Target, a bacterial DUF5753 domain-containing protein (possibly one domain of it): MVQMVIDGDTLHLRMRGIDQILALRSELSVPLAHIRAVTIRPTEAHSWFHGLRFGTNLPGVVTAGTFLTGDGLVFWDVHDPDKTIALDIEHEFYKRVIVEVEGSPEDAAAQIDAARETVLRRS

Starting binder, a nanobody of 121 residues: QVQLVESGGGLVQAGDSLRLSCAASGLTDSNYIMGWFRQAPGREREFVASISWSTGKAYGTDSVKGRFAISRDNAKNTMYLQMNSLKPEDTAVYYCAAKTFYLAPGQYPYWGQGTQVTVSS

Structure prediction before any mutation:
Amino acid sequence: MVQMVIDGDTLHLRMRGIDQILALRSELSVPLAHIRAVTIRPTEAHSWFHGLRFGTNLPGVVTAGTFLTGDGLVFWDVHDPDKTIALDIEHEFYKRVIVEVEGSPEDAAAQIDAARETVLRRS
Amino acid sequence: QVQLVESGGGLVQAGDSLRLSCAASGLTDSNYIMGWFRQAPGREREFVASISWSTGKAYGTDSVKGRFAISRDNAKNTMYLQMNSLKPEDTAVYYCAAKTFYLAPGQYPYWGQGTQVTVSS
């Protein structure tokens, strides 16, 4: 699970607890302008063994880290697949970011949308 | 399929209040973001506020500094924009818009026809 923080034109995803160790980082930052799409409850979150983790599908197992998939590099931090969003990103190291958010994924997606609309309209 | 109809615009004096309504039809689920945009003559269309249809949580009202509030009524499938302490610079055509999920800015596929708000000094 990550904490979302929007600071000016940048979305920060801050890892908590053991996820920092599993991901080998405490924060992932993405310019709002580089977010191409946001998906609520992506299909991958319920089928996390497809190309992301091989060999385990244990209830309550924490899944965090950087993964190479057929579609490129994916950042993954999911404990509860029902609370996830996916970010499709351009011009960044990761092509896709799949994370569990603190609140509802609907609210997370709406917050990101409003922030992008506000930031891009200032220029 | 999705149709949006704005109402509640008009001519008012500075300091007055006005409530805009956006009646929505054709919403097949609750996974929509609905928003208000405005366009003054000679200016680009600008974002005012948005609301998550599933939770009712509002975003983006900061540009009008607590004077405008967005809300919804699920029973009537209607979104509202309450505009208080109106100023002449709020004069614009106000549009409601909807999208089924987050896309790049300006990718709201559904728009209303707009309602004129004119604020005289």
């Amino acid at each position: 699970m990550v904490q979302m923080v929007i600071d000016g034109d940048t979305l920060h995803l801050r890892m908590r607890g053991i996820d920092q160790i599993l991901a080998l980082r405490s924060e992932l930052s993405v310019p709002l302008a580089h977010i191409r799409a946001v998906t609520i409850r992506p299909t991958e979150a319920h089928s996390w063994f497809h190309g992301l983790r091989f060999g385990t599908n244990l209830p309550g197992v924490v899944t965090a880290g950087t993964f190479l998939t057929g579609d490129g590099l994916v950042f993954w931090d999911v404990h509860d697949p029902d609370k996830t969003i996916a970010l499709d990103i351009e011009h960044e190291f990761y092509k896709r970011v799949i994370v569990e958010v603190e609140g509802s994924p609907e609210d997370a997606a709406a917050q990101i949308d409003a922030a992008r609309e506000t930031v891009l309209r200032r220029s | 399929q999705v149709q949006l109809v704005e109402s509640g615009g008009g001519l008012v004096q500075a300091g007055d209040s006005l409530r805009l309504s956006c009646a929505a039809s054709g919403l097949t689920d609750s996974n929509y973001i609905m928003g208000w945009f405005r366009q003054a003559p000679g200016r680009e269309r600008e974002f005012v506020a948005s609301i998550s249809w599933s939770t009712g949580k509002a975003y983006g009202t900061d540009s009008v500094k607590g004077r405008f509030a967005i809300s919804r009524d699920n029973a009537k499938n209607t979104m509202y924009l309450q505009m208080n302490s109106l100023k002449p610079e709020d004069t614009a055509v106000y549009y409601c818009a909807a999208k089924t999920f987050y896309l790049a800015p300006g990718q709201y596929p559904y728009w209303g026809q707009g309602t004129q708000v004119t604020v005289s000094s």

The site centres on a helical stretch of the target from Glu106 to Thr118, where acidic side chains surround the small Ala109, Ala110 and Ala114. It also includes strand residues Arg36 to Ile40 and Asp88, and loop residues Arg41, Arg121 and Arg122. All structures and binding effects described here are computed, not measured in a laboratory.

The starting binder meets the helix with its framework and all three complementarity-determining regions (CDRs). Binder Ile33, Phe37 and Phe47 lie along it, CDR2 gathers around target Asp107, and CDR3 Lys99 forms a salt bridge with target Asp113. Residues are numbered sequentially along each chain, not by an antibody scheme. Every substitution is in the binder, and each mutant is made from the running best and compared with it.

Ser50Leu enlarges a CDR2 serine that only grazes target Ala114. The mutant ranks lower, and its placement on the target is uncertain. The serine faces the helix, so there may be too little room for leucine.

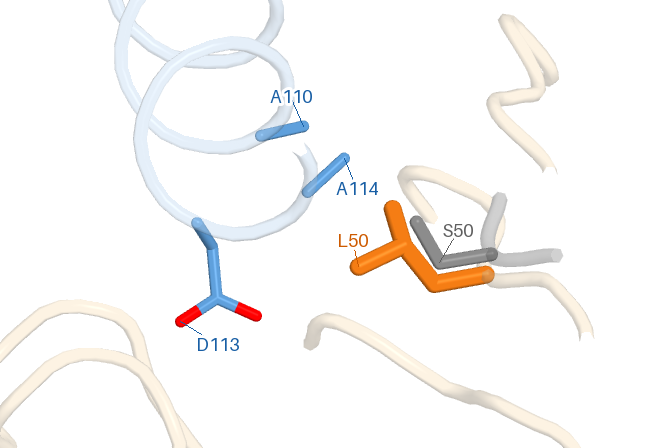
Ser50Leu near target Ala110, Asp113 and Ala114, with the old side chain in gray, the new one in orange and target residues in blue. Here and below, any dashes link polar atoms that lie close in one sampled model; the text follows the consensus of the predictions, so the two can differ.

Tyr59His changes a CDR2 tyrosine that hydrogen-bonds to the backbone of target Asp107 and rests against Ala110, Gln111 and Ala114. The substitution is predicted to be neutral and is not kept. Histidine retains the packing but loses the hydrogen bond. Elsewhere, binder Phe101 gains contact with target Ala110, and the backbone of binder Pro105 hydrogen-bonds to target Arg116. A flat ring may be enough here, although these gains could mask a loss.

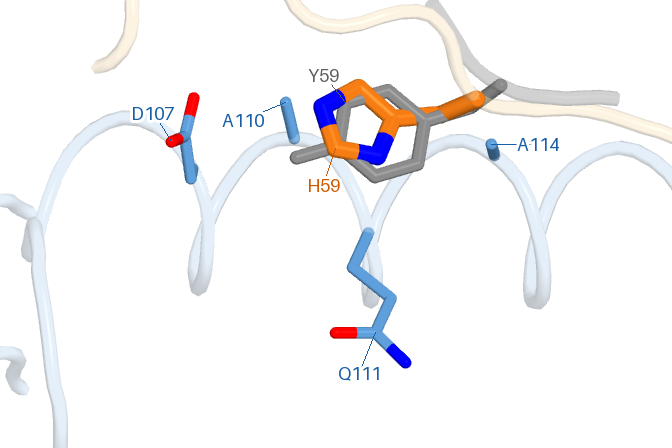
Tyr59His with target Asp107, Ala110, Gln111 and Ala114.

Tyr59Val replaces the same ring on the helix with a short, branched side chain. This mutant is expected to be a much weaker binder. No reliable pose emerges, and valine probably cannot cover the surface that both tyrosine and histidine reach.

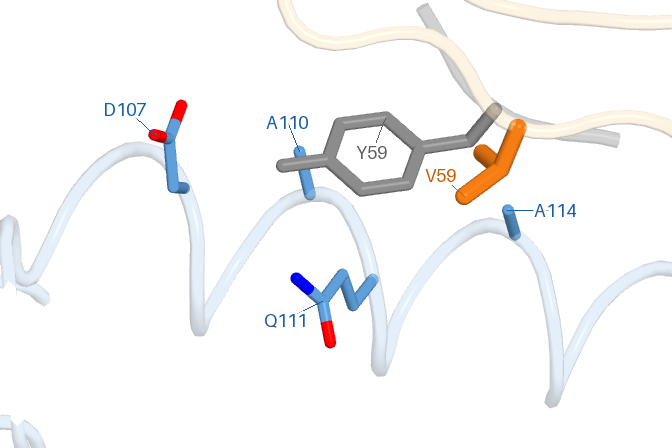
Tyr59Val with target Asp107, Ala110, Gln111 and Ala114.

In CDR3, Tyr108Thr alters a tyrosine that hydrogen-bonds to target Asp113. It is predicted to impair binding severely, and the complex cannot be modelled with confidence. Threonine also has a hydroxyl, but holds it close to the backbone, probably out of reach of the aspartate.

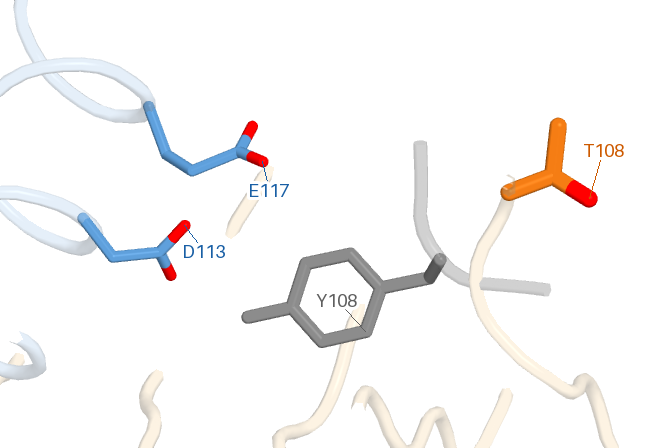
Tyr108Thr laid onto the earlier design's pose, with target Asp113 and Glu117.

Tyr59Ile puts a bulky aliphatic residue in place of the tyrosine lying over target Ala110, Gln111 and Ala114. The mutant ranks far lower and has no dependable pose. Together with the valine and histidine results, this suggests that a flat ring matters more than hydrophobicity alone.

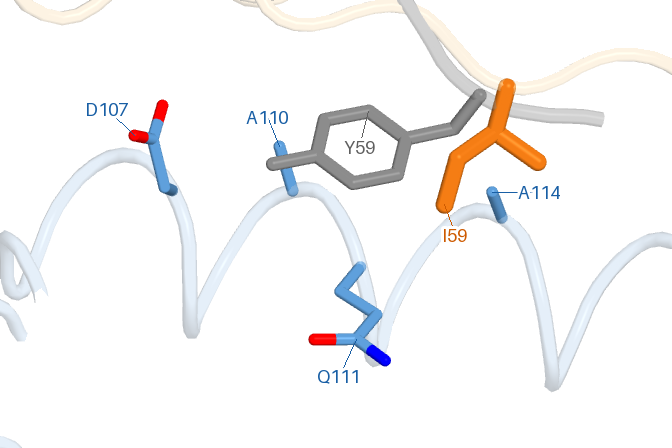
Tyr59Ile laid onto the earlier design's pose, with target Asp107, Ala110, Gln111 and Ala114.

Tyr102Glu introduces a negative charge at a CDR3 position in slight contact with target Val38. The substitution is predicted to be highly damaging, and the binding geometry becomes uncertain. So slight a contact does not explain the loss. The ring may support the loop, or a carboxylate may be poorly suited to the neighbourhood of target Val38 and Asp113.

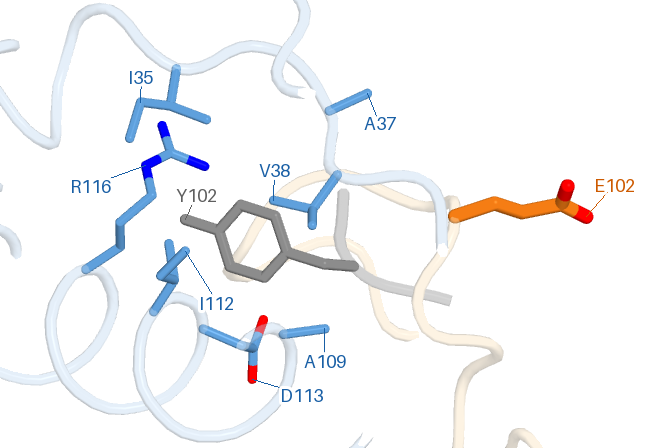
Tyr102Glu laid onto the earlier design's pose, with target Ile35, Ala37, Val38, Ala109, Ile112, Asp113 and Arg116.

Ser50Thr adds a methyl group to the serine beside target Ala114 while preserving its hydroxyl. The change is predicted to be strongly deleterious, with no well-defined complex. As with leucine, crowding is a plausible cause, and a branch next to the backbone may be especially hard to accommodate.

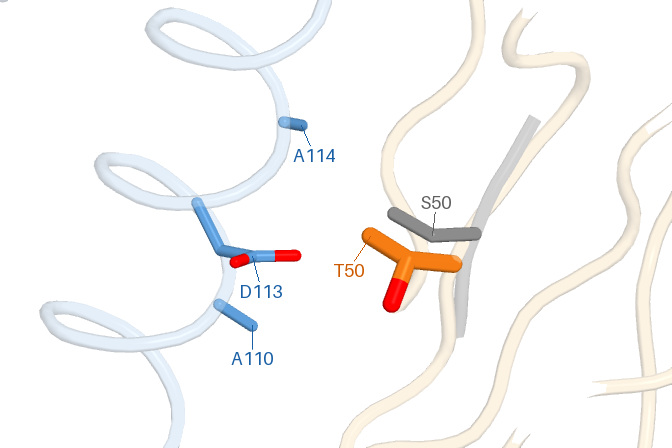
Ser50Thr with target Ala110, Asp113 and Ala114.

Ser54Phe places a large ring at a CDR2 position that brushes target Glu106. A much weaker binder is expected, and its orientation is unresolved. Phenylalanine offers the glutamate no good polar partner and may disturb the loop that presents binder Thr55 to target Asp107.

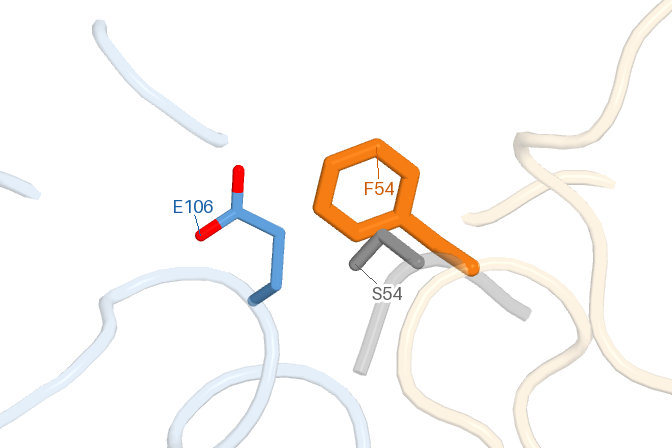
Ser54Phe with target Glu106.

Pro105Asp replaces a CDR3 proline that has marginal contact with target Arg116 and Leu120. The mutant ranks higher and becomes the running best. The aspartate sits loosely beside target Arg36 and Ala37 without forming a salt bridge, so direct contacts do not account for the gain. Removing proline's backbone constraint may let the loop settle differently, and the nearby arginine may favor a negative charge.

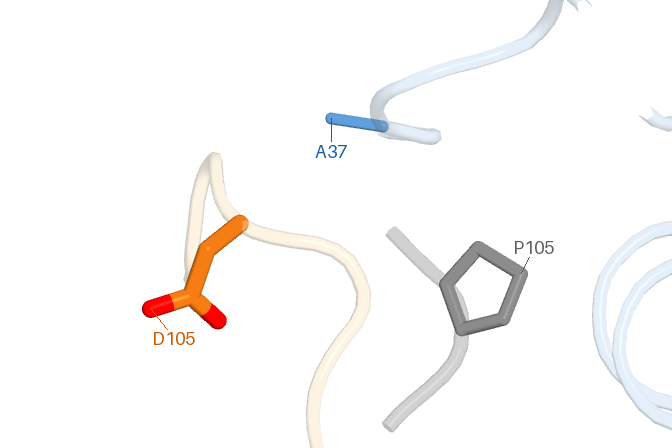
Pro105Asp with target Ala37, the old binder laid onto the new pose.

On this background, Tyr108Lys changes the tyrosine that hydrogen-bonds to target Asp113 and now also leans against Glu117. The mutant ranks far lower, and no trustworthy pose is found. A positive charge might seem suited to these acidic neighbours, but lysine, like threonine, lacks the rigid ring that probably provides packing and positions the hydrogen-bond donor.

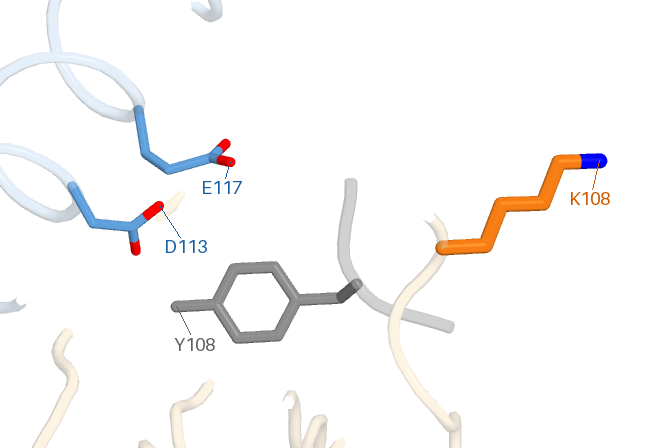
Tyr108Lys laid onto the earlier design's pose, with target Asp113 and Glu117.

Ser50Ile brings a branched hydrocarbon to the serine's position at the edge of target Ala114. It is predicted to impair binding sharply and leaves the pose in doubt. Every larger residue tried here ranks lower, with the β-branched threonine and isoleucine lowest, which is consistent with a tight space.

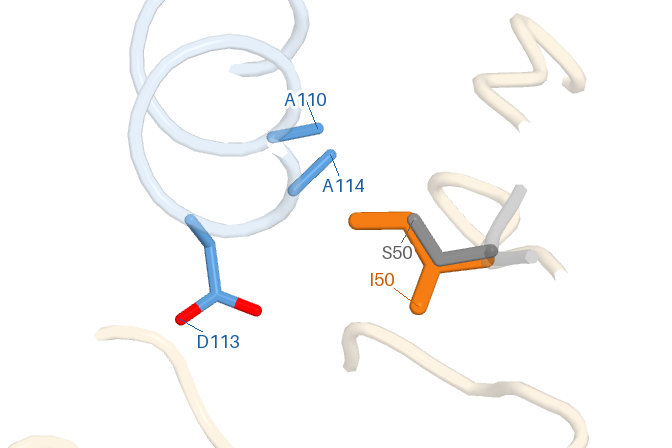
Ser50Ile with target Ala110, Asp113 and Ala114.

Ala104Trp greatly enlarges a CDR3 residue that skims target Arg36, Ala37, Thr39 and Asp88. The substitution is predicted to be tolerated, with no clear gain, and alanine stays. Tryptophan lies against target Ala37 and Val38. There appears to be room here, but the extra packing may only offset the cost of fitting the ring.

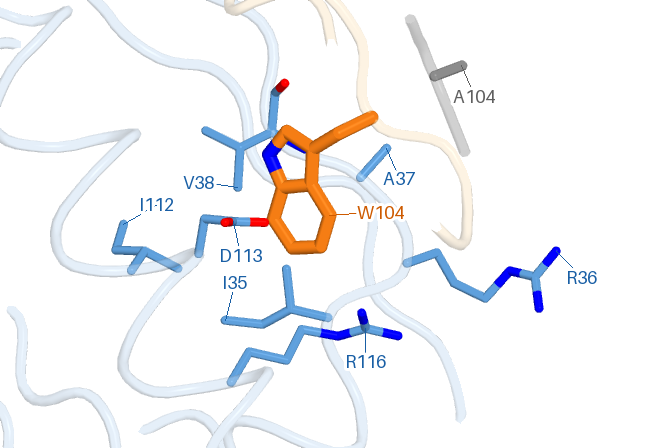
Ala104Trp with target Ile35, Arg36, Ala37, Val38, Ile112, Asp113 and Arg116, the old binder laid onto the new pose.

Phe101Leu alters a CDR3 ring that sits against target Ile40, Glu106 and Ala109. It is predicted to improve binding and joins Pro105Asp in the running best. Leucine keeps the contacts with target Ile40 and Glu106, gives up the one with Ala109, and gains a backbone-to-backbone hydrogen bond with Ile40. The smaller side chain probably lets the loop approach the strand closely enough to pair with it.

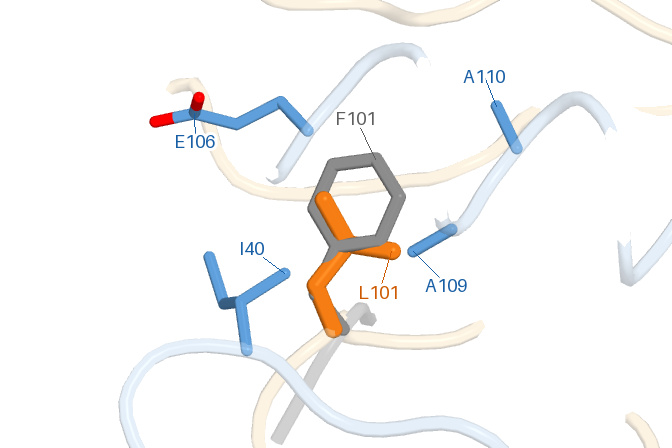
Phe101Leu with target Ile40, Glu106, Ala109 and Ala110.

Ser52Ala removes the hydroxyl from a CDR2 serine lying loosely against target Glu106, Asp107 and Ala110. The mutant ranks about the same, so serine is retained. Alanine makes the same light contacts, suggesting that the hydroxyl contributes little on this background.

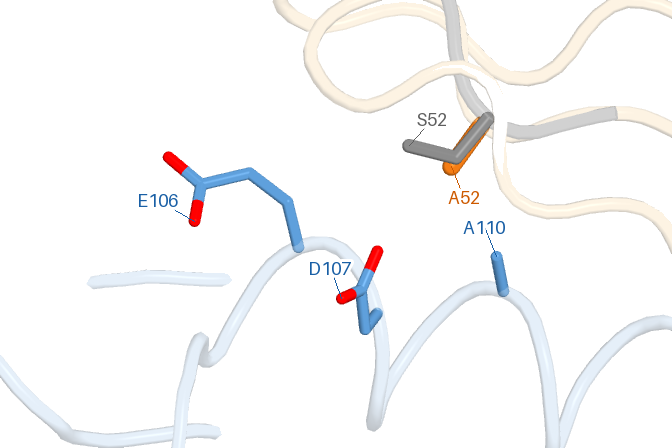
Ser52Ala with target Glu106, Asp107 and Ala110.

Tyr102Asp puts a short acidic side chain in place of a tyrosine that now rests on target Ile40. The substitution is predicted to be deleterious. The binder adopts a different pose, in which the aspartate makes only faint contact with target Val5 and Ile6. Both acidic replacements rank lower than tyrosine, so losing the ring, adding the charge, or both may destabilize the arrangement along the strand.

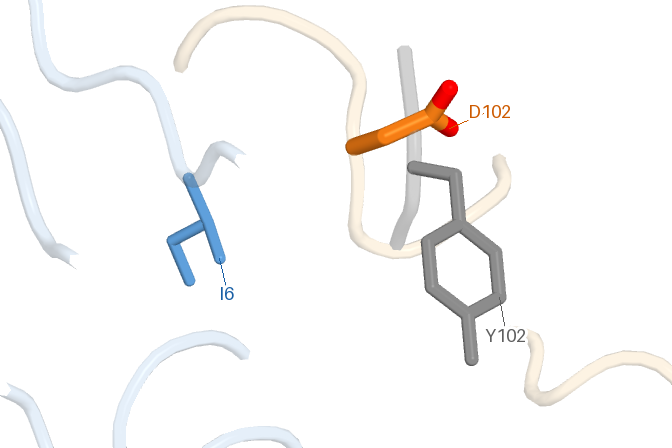
Tyr102Asp with target Ile6, the old binder laid onto the new pose.

Leu103Asn makes a CDR3 residue polar where it lightly meets target Val38 and Thr39. The change is predicted to be advantageous and is carried forward. Asparagine's own contacts are just as slight, but binder Tyr102 gains a hydrogen bond to target Arg41, and the backbone of binder Ala104 gains one to target Arg36. The benefit therefore seems indirect, perhaps arising from a loop shape that better positions these neighbours.

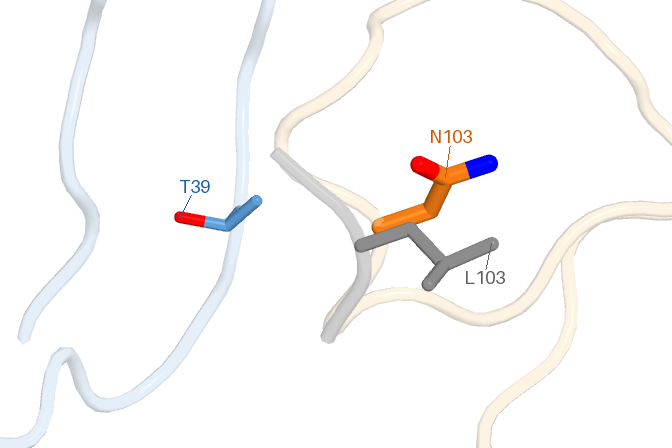
Leu103Asn with target Thr39.

The best design overall is Phe101Leu/Leu103Asn/Pro105Asp. It ranks far higher than the starting binder, and its interface is predicted with moderate confidence.

Final sequence: QVQLVESGGGLVQAGDSLRLSCAASGLTDSNYIMGWFRQAPGREREFVASISWSTGKAYGTDSVKGRFAISRDNAKNTMYLQMNSLKPEDTAVYYCAAKTLYNADGQYPYWGQGTQVTVSS

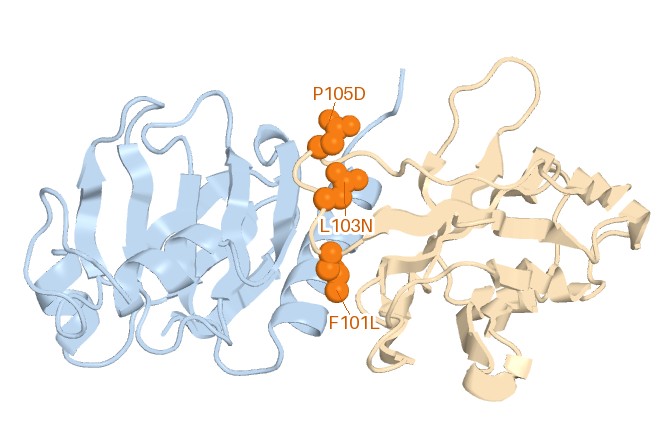
The whole final complex, with the target in pale blue, the binder in pale orange and the side chains that differ from the start as orange spheres.

Along the target helix, the predictions favor flat rings over the alanine-rich surface and polar partners for the acidic side chains. Binder position 59 needs a ring, either tyrosine or histidine, and Tyr108 is preferred against target Asp113 and Glu117. Position 50 is best left as serine. Binder Ser52 and Thr55 hydrogen-bond to target Asp107 in the final model, although alanine is tolerated at 52 on an earlier background. Binder Ile33, Phe37, Phe47 and Lys57 also line the helix, while Asn31 meets target Ile40, and Lys99 and Glu44 form salt bridges with target Asp113 and Arg121, respectively. These latter positions are untested by substitution.

Along the target strand, the predictions favor a CDR3 that can hydrogen-bond through its backbone to Ile40 and Arg36. The preferred binder residues are leucine at 101, tyrosine at 102, asparagine at 103 and aspartate at 105, with no evident benefit from bulk at 104. They argue against larger side chains at 50, phenylalanine at 54, branched aliphatic residues at 59, acidic residues at 102, and threonine or lysine at 108.